# Side-chain replacements in an antibody Fv modelled against RsfS

The target is the ribosomal silencing factor RsfS from a bacterium of the FCB group, and the binder is a 228-residue antibody Fv. All structures and binding changes described here are computed, and none has been measured in the laboratory.

Target sequence: MESLQFAKLISELTKIKKAYNIKIIDLKNVSNIADYFVICSADSDRQVKAIADEVDKNLIERGIKCFHREGYETLNWIIMDYFDVVLHIFRAESRNYYNLEKLWGDAPTINIPDN

Starting Fv: VH: EVQLQQSGAELVRPGASVKLSCTASGFTSILYAIHWVKQRPEQGLEWIGRIIPVFGSTEYDPSFQGKATITADTSSNTAYLELSSLTSEDTAVYYCTRGEDIFKDEMLYWGQGTSVTVSS VL: DIQMTQSPASLSASVGETVTITCRASGNIRKDLAWYQQKQGKSPQLLVYNADSLADGVPSRFSGSGSGTQYSLKINSLQPEDFGSYYCQHDDFLQPSTFGGGTKLEVK

The predicted pose of the binder on its target:
């Protein structure tokens, strides 16, 4: 699976538990961390956890394991590292506070429509 | 000026524990990892582990599981390395180190090192 | 669990020579590799990150290269201040890190 297609798949999986403000950041010419970041927002700790669990479950069913995960204990910001794509699930206030989008402001971005 | 300042040299007996500190100043990013690195006399560098204070999460090299405990106090910008059940194999210099942030975590900044000597 | 095999363990060279130090990873590390210099009695210093990017202030006579499992640090026209120890390191995003065994570069 091409890495952009994978980033778009992850973006759609986050919508199952109502993630919003979904953005894909293209890192391929900016960083070696990953090809893409997927960044999304949630309104509660419970929703952050639900999004993470749903994405993990769906990808496991497809034989794709999360390589590394951070923030699951605090639920303000979860990082799920899928190697070519890193998913960031934020409480809305935490997203504004840490401002990852500004840090990568030179990178091309794609806004994924809510549904 | 950015700095990592480590605590002073320790002379300890076998079987004891020691807790080393590393205090950061001048850094602007709160999204960072603090790593600890061991270097025995005339030997290479060994990665012990790291803490990411924002997440409160730690990772350790398997050879340091049960030996090392890494903690942090964000209010004082201080990370700690505790070594338990000390033996002569623990005699080393211990460095703390960090990058700019968790996305640029190359070990650009190093403390001066803390010498630990375990003798009977 | 990636292991790093660094060679040679020691190397003697004269000022003005060009030297190459190598690291082999036990698996593909996709250029997540750094090089450090350590002078006697001092803390290590970052030279190269992401296999081939020079850290700020590092002289251009240093260069890193490699991909997959094979990586090299080259020092062109060796200077007196370049003698010391060199280490490679694999450092994947948020994962445990691994250092190579080191190379002691001595004056001949």
């Amino acid at each position: 699976m091409e890495s952009l297609q994978f980033a778009k798949l992850i973006s759609e999986l986050t919508k199952i538990k109502k993630a919003y403000n979904i953005k894909i950041i293209d890192l391929k010419n900016v960083s070696n961390i990953a090809d893409y970041f997927v960044i999304c927002s949630a309104d509660s700790d419970r929703q952050v956890k639900a999004i993470a669990d749903e994405v993990d479950k769906n990808l496991i069913e497809r034989g794709i394991k999360c390589f590394h995960r951070e923030g699951y204990e605090t639920l303000n910001w979860i990082i799920m590292d899928y190697f070519d794509v890193v998913l960031h699930i934020f409480r809305a206030e935490s997203r504004n506070y840490y401002n990852l989008e500004k840090l990568w402001g030179d990178a091309p971005t794609i806004n994924i429509p809510d549904n | 000026e950015v700095q990592l300042q480590q605590s002073g040299a320790e002379l300890v007996r076998p079987g004891a524990s020691v807790k080393l500190s590393c205090t950061a100043s001048g850094f602007t990013s709160i999204l960072y990892a603090i790593h600890w690195v061991k270097q025995r006399p005339e030997q290479g560098l060994e990665w012990i582990g790291r803490i990411i204070p924002v997440f409160g999460s730690t990772e350790y090299d398997p050879s340091f599981q049960g030996k090392a405990t890494i903690t942090a106090d964000t209010s004082s910008n201080t990370a700690y390395l505790e070594l338990s059940s000390l033996t002569s194999e623990d005699t080393a210099v211990y460095y703390c180190t960090r990058g700019e942030d968790i996305f640029k975590d190359e070990m650009l900044y190093w403390g001066q090192g803390t010498s630990v000597t375990v003798s009977s | 669990d990636i292991q790093m095999t660094q060679s040679p363990a020691s190397l003697s060279a004269s000022v003005g020579e060009t030297v190459t130090i190598t690291c082999r990873a036990s698996g593909n590390i996709r250029k997540d590799l750094a090089w450090y210099q350590q002078k006697q009695g001092k803390s290590p210093q970052l030279l190269v990150y992401n296999a081939d990017s020079l850290a700020d202030g590092v002289p251009s006579r240093f260069s890193g290269s490699g991909s997959g499992t094979q990586y090299s640090l080259k020092i062109n026209s060796l200077q007196p201040e370049d003698f010391g120890s060199y280490y490679c390191q694999h450092d994947d995003f948020l994962q445990p890190s691994t250092f190579g065994g080191g190379t002691k570069l001595e004056v001949k």

Numbering runs sequentially along each chain. Binder residues are marked VH or VL, and all others belong to RsfS.

The site spans a sheet bearing Phe37, His68, Glu70, Trp77, Ile79, Asp81, Val86 and His88, helical residues Tyr97, Tyr98, Leu100 and Leu103, and loops containing Ser31 to Asp35, Phe83, Asp84 and Trp104. In the starting model, VH covers the helical residues and the region around Trp77, while VL reaches Asn32, Ile33, His68 and Phe83. Each variant is compared with the baseline, the best design up to that point.

## 1. VH 30 and 54, VL 92 and 95

The first variant combines VH isoleucine 30 to proline, VH valine 54 to proline, VL aspartate 92 to arginine and VL glutamine 95 to proline. It is predicted to outperform the starting Fv and becomes the baseline.

In CDR-L3, VL Asp92 only grazes Phe67, whereas arginine forms a salt bridge with Asp81, hydrogen-bonds to the Ile33 backbone and packs against Phe67 and Phe83. A long cationic side chain plausibly suits this acidic and aromatic patch. VL Pro95 keeps Phe67 but gives up a hydrogen bond to His68. VH Pro54 retains Tyr98, VH Pro30 makes less contact here than isoleucine, and VH Glu59 approaches the like-charged Glu70. No single replacement can be credited.

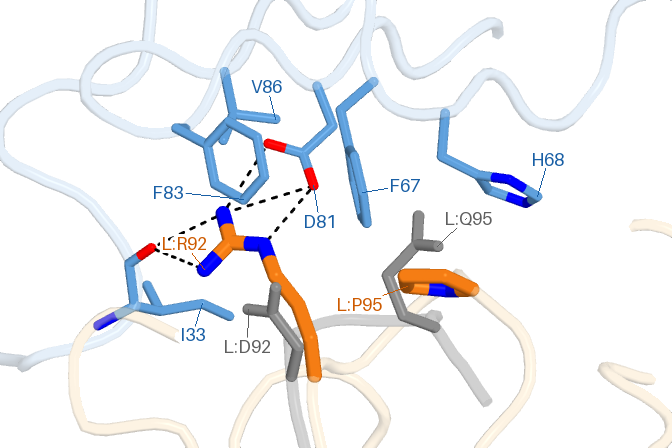
VL aspartate 92 to arginine and glutamine 95 to proline near Ile33, His68, Asp81 and Phe83, with old side chains gray, new ones orange and target residues blue. Here and below, any dashes link polar atoms that lie close in one sampled model; the text goes by what most predictions agree on, which may be fewer bonds.

## 2. VL 32

For VL aspartate 32 to leucine, in CDR-L1, the computed change in binding is an increase. The replacement is carried forward.

Aspartate scarcely reaches Asn32 of RsfS, while leucine packs against both Asn32 and Ile33. A nonpolar side chain of this size probably complements Ile33 better than a carboxylate. Nearby, VL Asn28 gains contact with Phe83 and VL Arg30 with Ala34, although VL Asn50 loses its packing on Asn32.

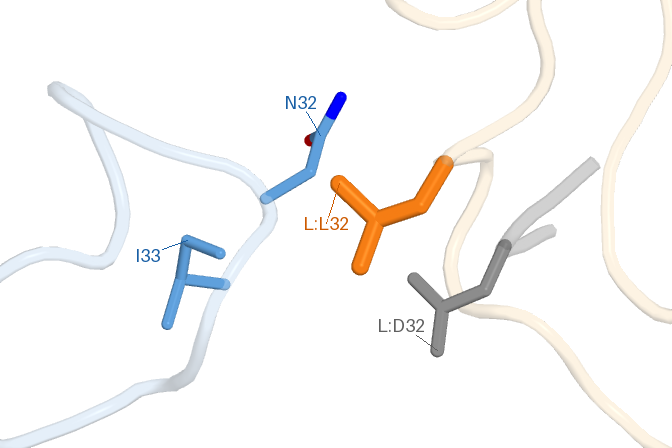
VL aspartate 32 to leucine beside target Asn32 and Ile33.

## 3. VH 57 and VL 32

Pairing VH serine 57 to arginine with VL leucine 32 to glutamine signals a possible loss of predicted affinity. The baseline stands.

In CDR-H2, the serine hydrogen bond to Glu70 becomes a salt bridge, but neighbouring VH Phe55 loses Gly71. VL Gln32 keeps Asn32 and loses Ile33. Either lost contact could matter, and this variant cannot separate them.

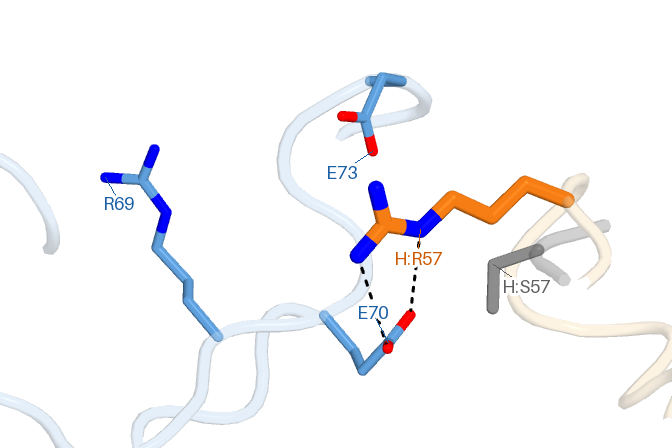
VH serine 57 to arginine with target Arg69, Glu70 and Glu73.

## 4. VH 57 and 103

With VH serine 57 to threonine and VH phenylalanine 103 to tyrosine, the modelled hold on RsfS loosens, so neither is kept.

Threonine preserves the hydrogen bond to Glu70. In CDR-H3, VH Phe103 sits among Phe37, His88, Leu100 and Trp104; tyrosine adds Ile33 and Leu103 but loses His88. Its hydroxyl may be unwelcome in this largely nonpolar pocket, though the extra methyl group of threonine could also be responsible.

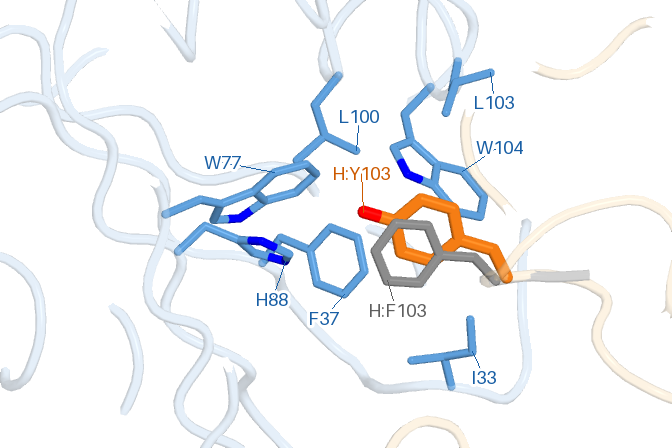
VH phenylalanine 103 to tyrosine among target Phe37, His88, Leu100 and Trp104.

## 5. VH 30 and VL 32

With VH proline 30 to lysine and VL leucine 32 to histidine, the Fv is expected to rank below the baseline. Both are discarded.

In the current baseline, VH Pro30 of CDR-H1 rests against Tyr97 and Tyr98, whereas lysine retains only Tyr97. VL His32 keeps Ile33 and hydrogen-bonds to the Asn32 backbone. Both positions become more polar, and the new bond apparently does not compensate.

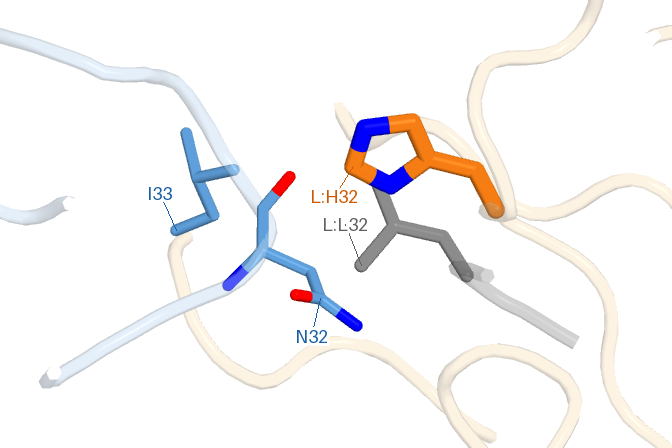
VL leucine 32 to histidine beside target Asn32 and Ile33.

## 6. VL 32

The VL leucine 32 to tyrosine variant underperforms the baseline in predicted binding, and leucine stays.

Tyrosine packs against Phe83 instead of Asn32 and Ile33. VL Arg92 gains contact with Ile33, but VL Asn28 loses Phe83, VL Arg30 loses a hydrogen bond to the Asn32 backbone, and distant VH Pro30 loses Tyr97. These scattered changes suggest that the ring is too bulky for the space leucine fills and shifts the Fv.

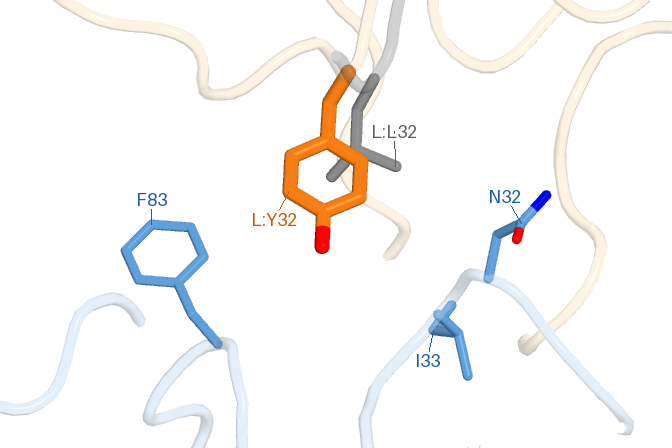
VL leucine 32 to tyrosine near target Asn32, Ile33 and Phe83, with the old binder superposed on the new pose.

## 7. VH 31 and 106

For VH leucine 31 to serine together with VH glutamate 106 to glycine, computed binding increases. This variant becomes the baseline.

In CDR-H1, leucine contacts Trp77 and Tyr98, and serine only Trp77. VH 106, in CDR-H3, makes no consistent target contact in either form. The contacts therefore do not explain the gain. Relief of crowding, greater loop freedom or removal of a negative charge near an acidic site are all conjectures.

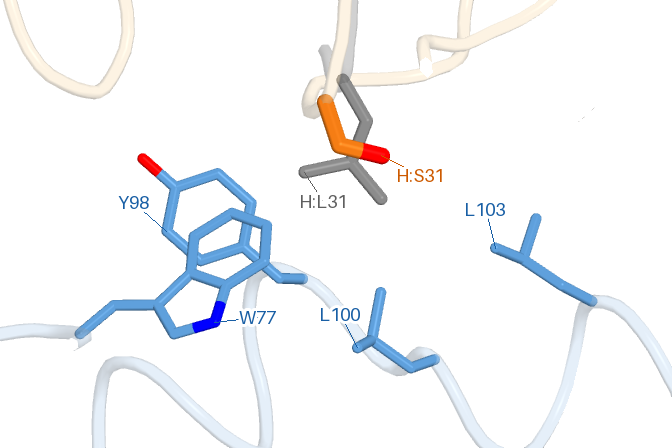
VH leucine 31 to serine near target Trp77, Tyr98, Leu100 and Leu103.

## 8. VH 101 and VL 50

Combining VH aspartate 101 to tyrosine with VL asparagine 50 to glutamine points to a possible drop in modelled affinity. The baseline is retained.

VH 101, in CDR-H3, packs against Leu103 of RsfS as either residue, so the ring finds no new partner. In CDR-L2, VL Asn50 just brushes Asn32, while the longer glutamine hydrogen-bonds to Ser31. VH Arg50 also bridges to Glu70. These added interactions leave the decline unexplained.

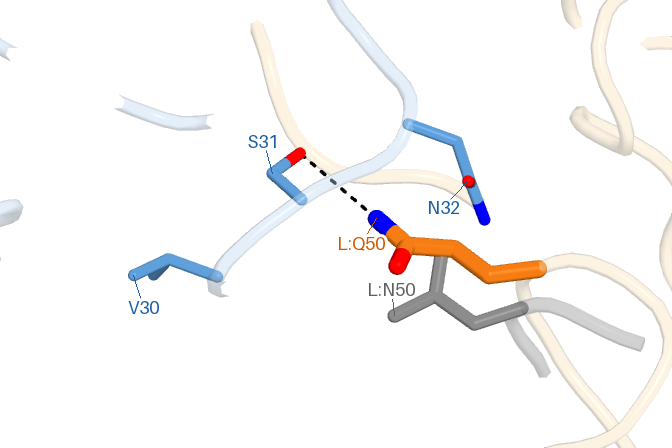
VL asparagine 50 to glutamine beside target Val30, Ser31 and Asn32.

## 9. VH 30, VL 32, 50 and 92

With VH proline 30 to alanine, VL leucine 32 to methionine, VL asparagine 50 to aspartate and VL arginine 92 to lysine, the predicted grip on RsfS weakens. None is adopted.

VH Ala30 and VL Met32 keep their predecessors' partners, and VL Asp50 remains marginal. VL Lys92 preserves the Asp81 salt bridge and the Ile33 backbone bond and packs on Ile33, but loses arginine's packing and backbone hydrogen bond at Phe83. An amine cannot reproduce the broad, flat guanidinium group, although the other three replacements prevent assigning the loss to it.

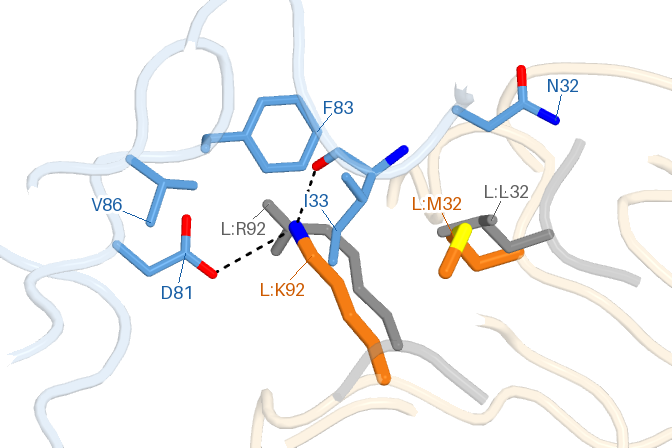
VL arginine 92 to lysine and leucine 32 to methionine near target Asn32, Ile33, Asp81 and Phe83.

## 10. VH 103 and VL 50

With VH phenylalanine 103 to tryptophan and VL asparagine 50 to aspartate, the Fv is expected to rank alongside the baseline, which remains in place.

Tryptophan keeps phenylalanine's contacts with Phe37, Trp77, His88, Leu100 and Trp104 and adds Leu103. VL Asp50 hydrogen-bonds to Asn32, which asparagine hardly reaches. The pocket seems to accommodate a larger hydrophobic ring, but the pair brings no net benefit.

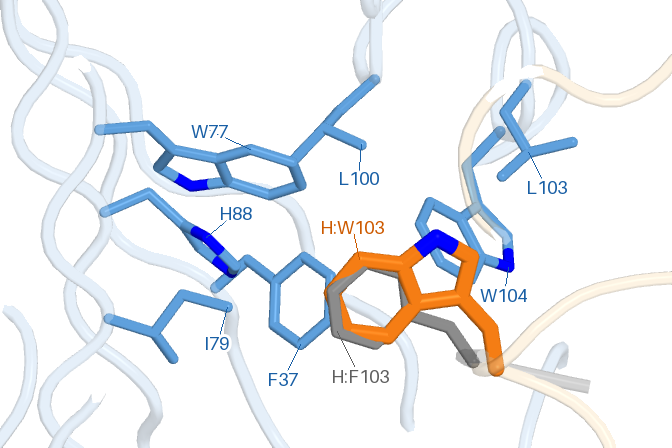
VH phenylalanine 103 to tryptophan among target Phe37, Trp77, His88, Leu100, Leu103 and Trp104.

## 11. VH 103 and VL 94

The variant carrying VH phenylalanine 103 to histidine and VL leucine 94 to phenylalanine falls short of the baseline in predicted binding and is set aside.

Histidine contacts the same five pocket residues but is smaller and more polar, which may make its burial less favorable. VL Phe94 adds Ile79 and Asp81 to leucine's partners, His68 and Glu70. Meanwhile, VL Pro95 loses His68 and VL Arg30 loses its bond to the Ala34 backbone, so the added bulk may displace its neighbours.

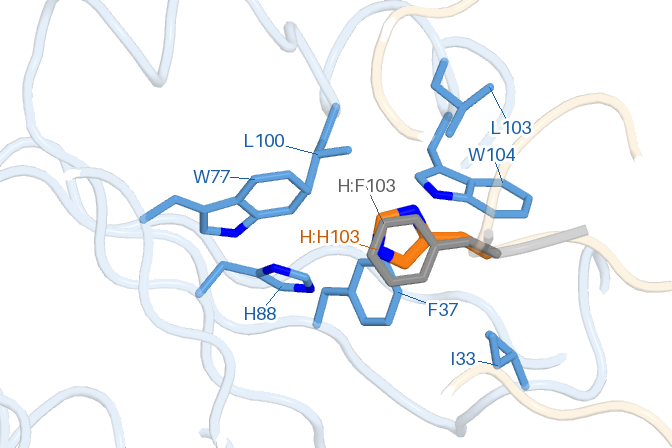
VH phenylalanine 103 to histidine among target Phe37, Trp77, His88, Leu100 and Trp104.

## 12. VL 50 and 92

For VL asparagine 50 to glutamine with VL arginine 92 to histidine, computed binding is essentially unchanged. The baseline is kept.

Histidine makes only glancing contact with Asp81, forfeiting arginine's salt bridge, backbone bonds and Phe83 packing. However, VL Gln50 hydrogen-bonds to Ser31 and Asn32, VH Arg50 bridges to Glu70, and VH Lys104 packs against Leu103 and Trp104. These gains may offset the losses; in this combination, at least, VL Arg92 is dispensable.

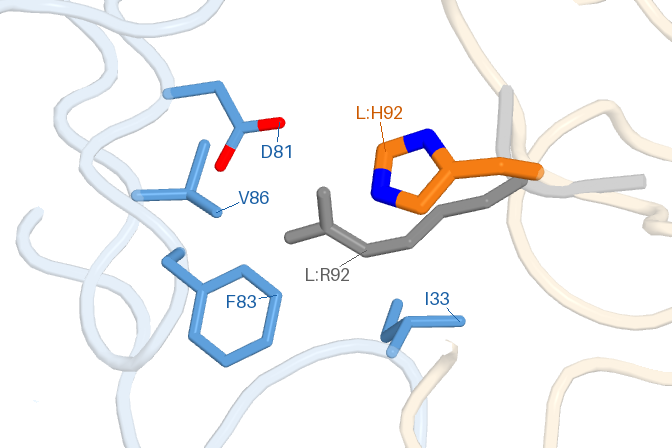
VL arginine 92 to histidine near target Ile33, Asp81, Phe83 and Val86.

## 13. VH 57

VH serine 57 to arginine, alone, indicates a possible loss of predicted affinity. Serine is retained.

Arginine packs against Glu70 and forms a salt bridge in place of serine's hydrogen bond, so the contacts alone do not explain the result. All variants enlarging this position fare worse, including the one with threonine, which suggests a preference for a very small side chain over charge pairing.

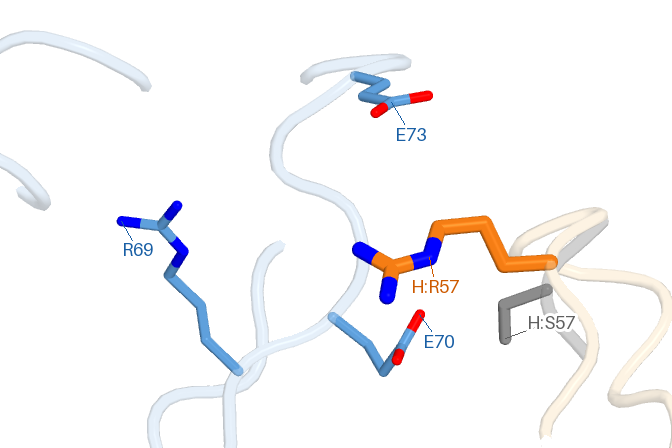
VH serine 57 to arginine with target Arg69, Glu70 and Glu73.

## 14. VH 30 and VL 50

With VH proline 30 to glutamate and VL asparagine 50 to phenylalanine, the modelled hold on RsfS slackens, and the baseline stands.

Glutamate keeps both Tyr97 and Tyr98 and adds a hydrogen bond to Tyr97. VL Phe50 replaces a marginal contact with packing on Ser31 and Asn32 and a backbone hydrogen bond to Asn32. The added contacts do not account for the decline. Proline's rigidity may help CDR-H1, but no variant replaces it alone.

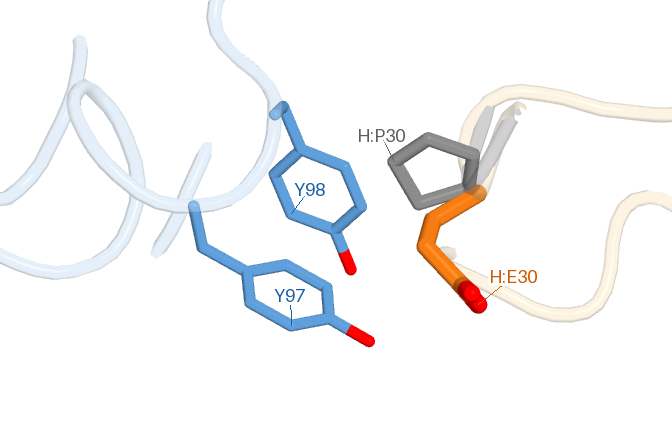
VH proline 30 to glutamate beside target Tyr97 and Tyr98.

## The resulting design

The best design is variant 7, predicted to bind far better than the starting Fv, with a confidently modelled interface. Its replacements are VH Pro30, Ser31, Pro54 and Gly106, and VL Leu32, Arg92 and Pro95.

Final Fv: VH: EVQLQQSGAELVRPGASVKLSCTASGFTSPSYAIHWVKQRPEQGLEWIGRIIPPFGSTEYDPSFQGKATITADTSSNTAYLELSSLTSEDTAVYYCTRGEDIFKDGMLYWGQGTSVTVSS VL: DIQMTQSPASLSASVGETVTITCRASGNIRKLLAWYQQKQGKSPQLLVYNADSLADGVPSRFSGSGSGTQYSLKINSLQPEDFGSYYCQHDRFLPPSTFGGGTKLEVK

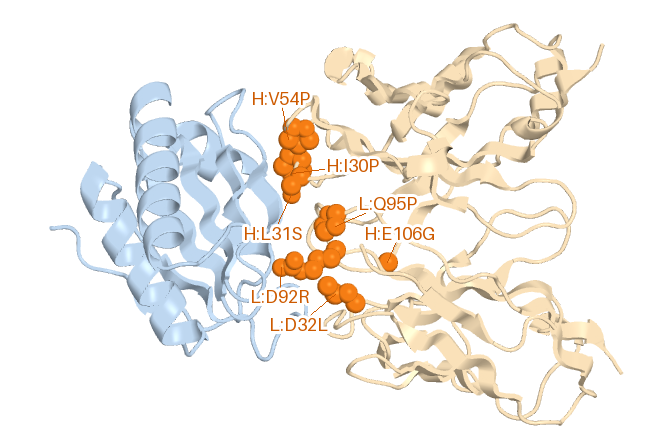
The final complex, with RsfS pale blue, the Fv pale orange and side chains that differ from the start as orange spheres.

## What the predictions favor against RsfS

The predictions favor a hydrophobic aromatic at VH 103, phenylalanine or possibly tryptophan, in the pocket of Phe37, Trp77, His88, Leu100 and Trp104. VH Phe55, never varied, covers Glu70, Gly71, Trp77 and Ile79. Compact side chains at VH 30, 31 and 54 lie against Tyr97, Tyr98 and Trp77, and serine at VH 57 hydrogen-bonds to Glu70.

On VL, the clearest preference is leucine at 32, against Asn32 and Ile33. VL Phe93, Leu94 and Pro95 supply nonpolar packing from Ile33 and Val86 across to His68. Arginines suit the acidic loops and strand: VL Arg30 pairs with Asp35 and Asp84, and VL Arg92 with Asp81, though the latter is not essential.

Single replacements argue against aspartate or tyrosine at VL 32 and arginine at VH 57. Combined replacements caution, less firmly, against polar rings at VH 103 and against removing proline from VH 30. Extra hydrogen bonds or salt bridges do not reliably improve predicted binding at this site.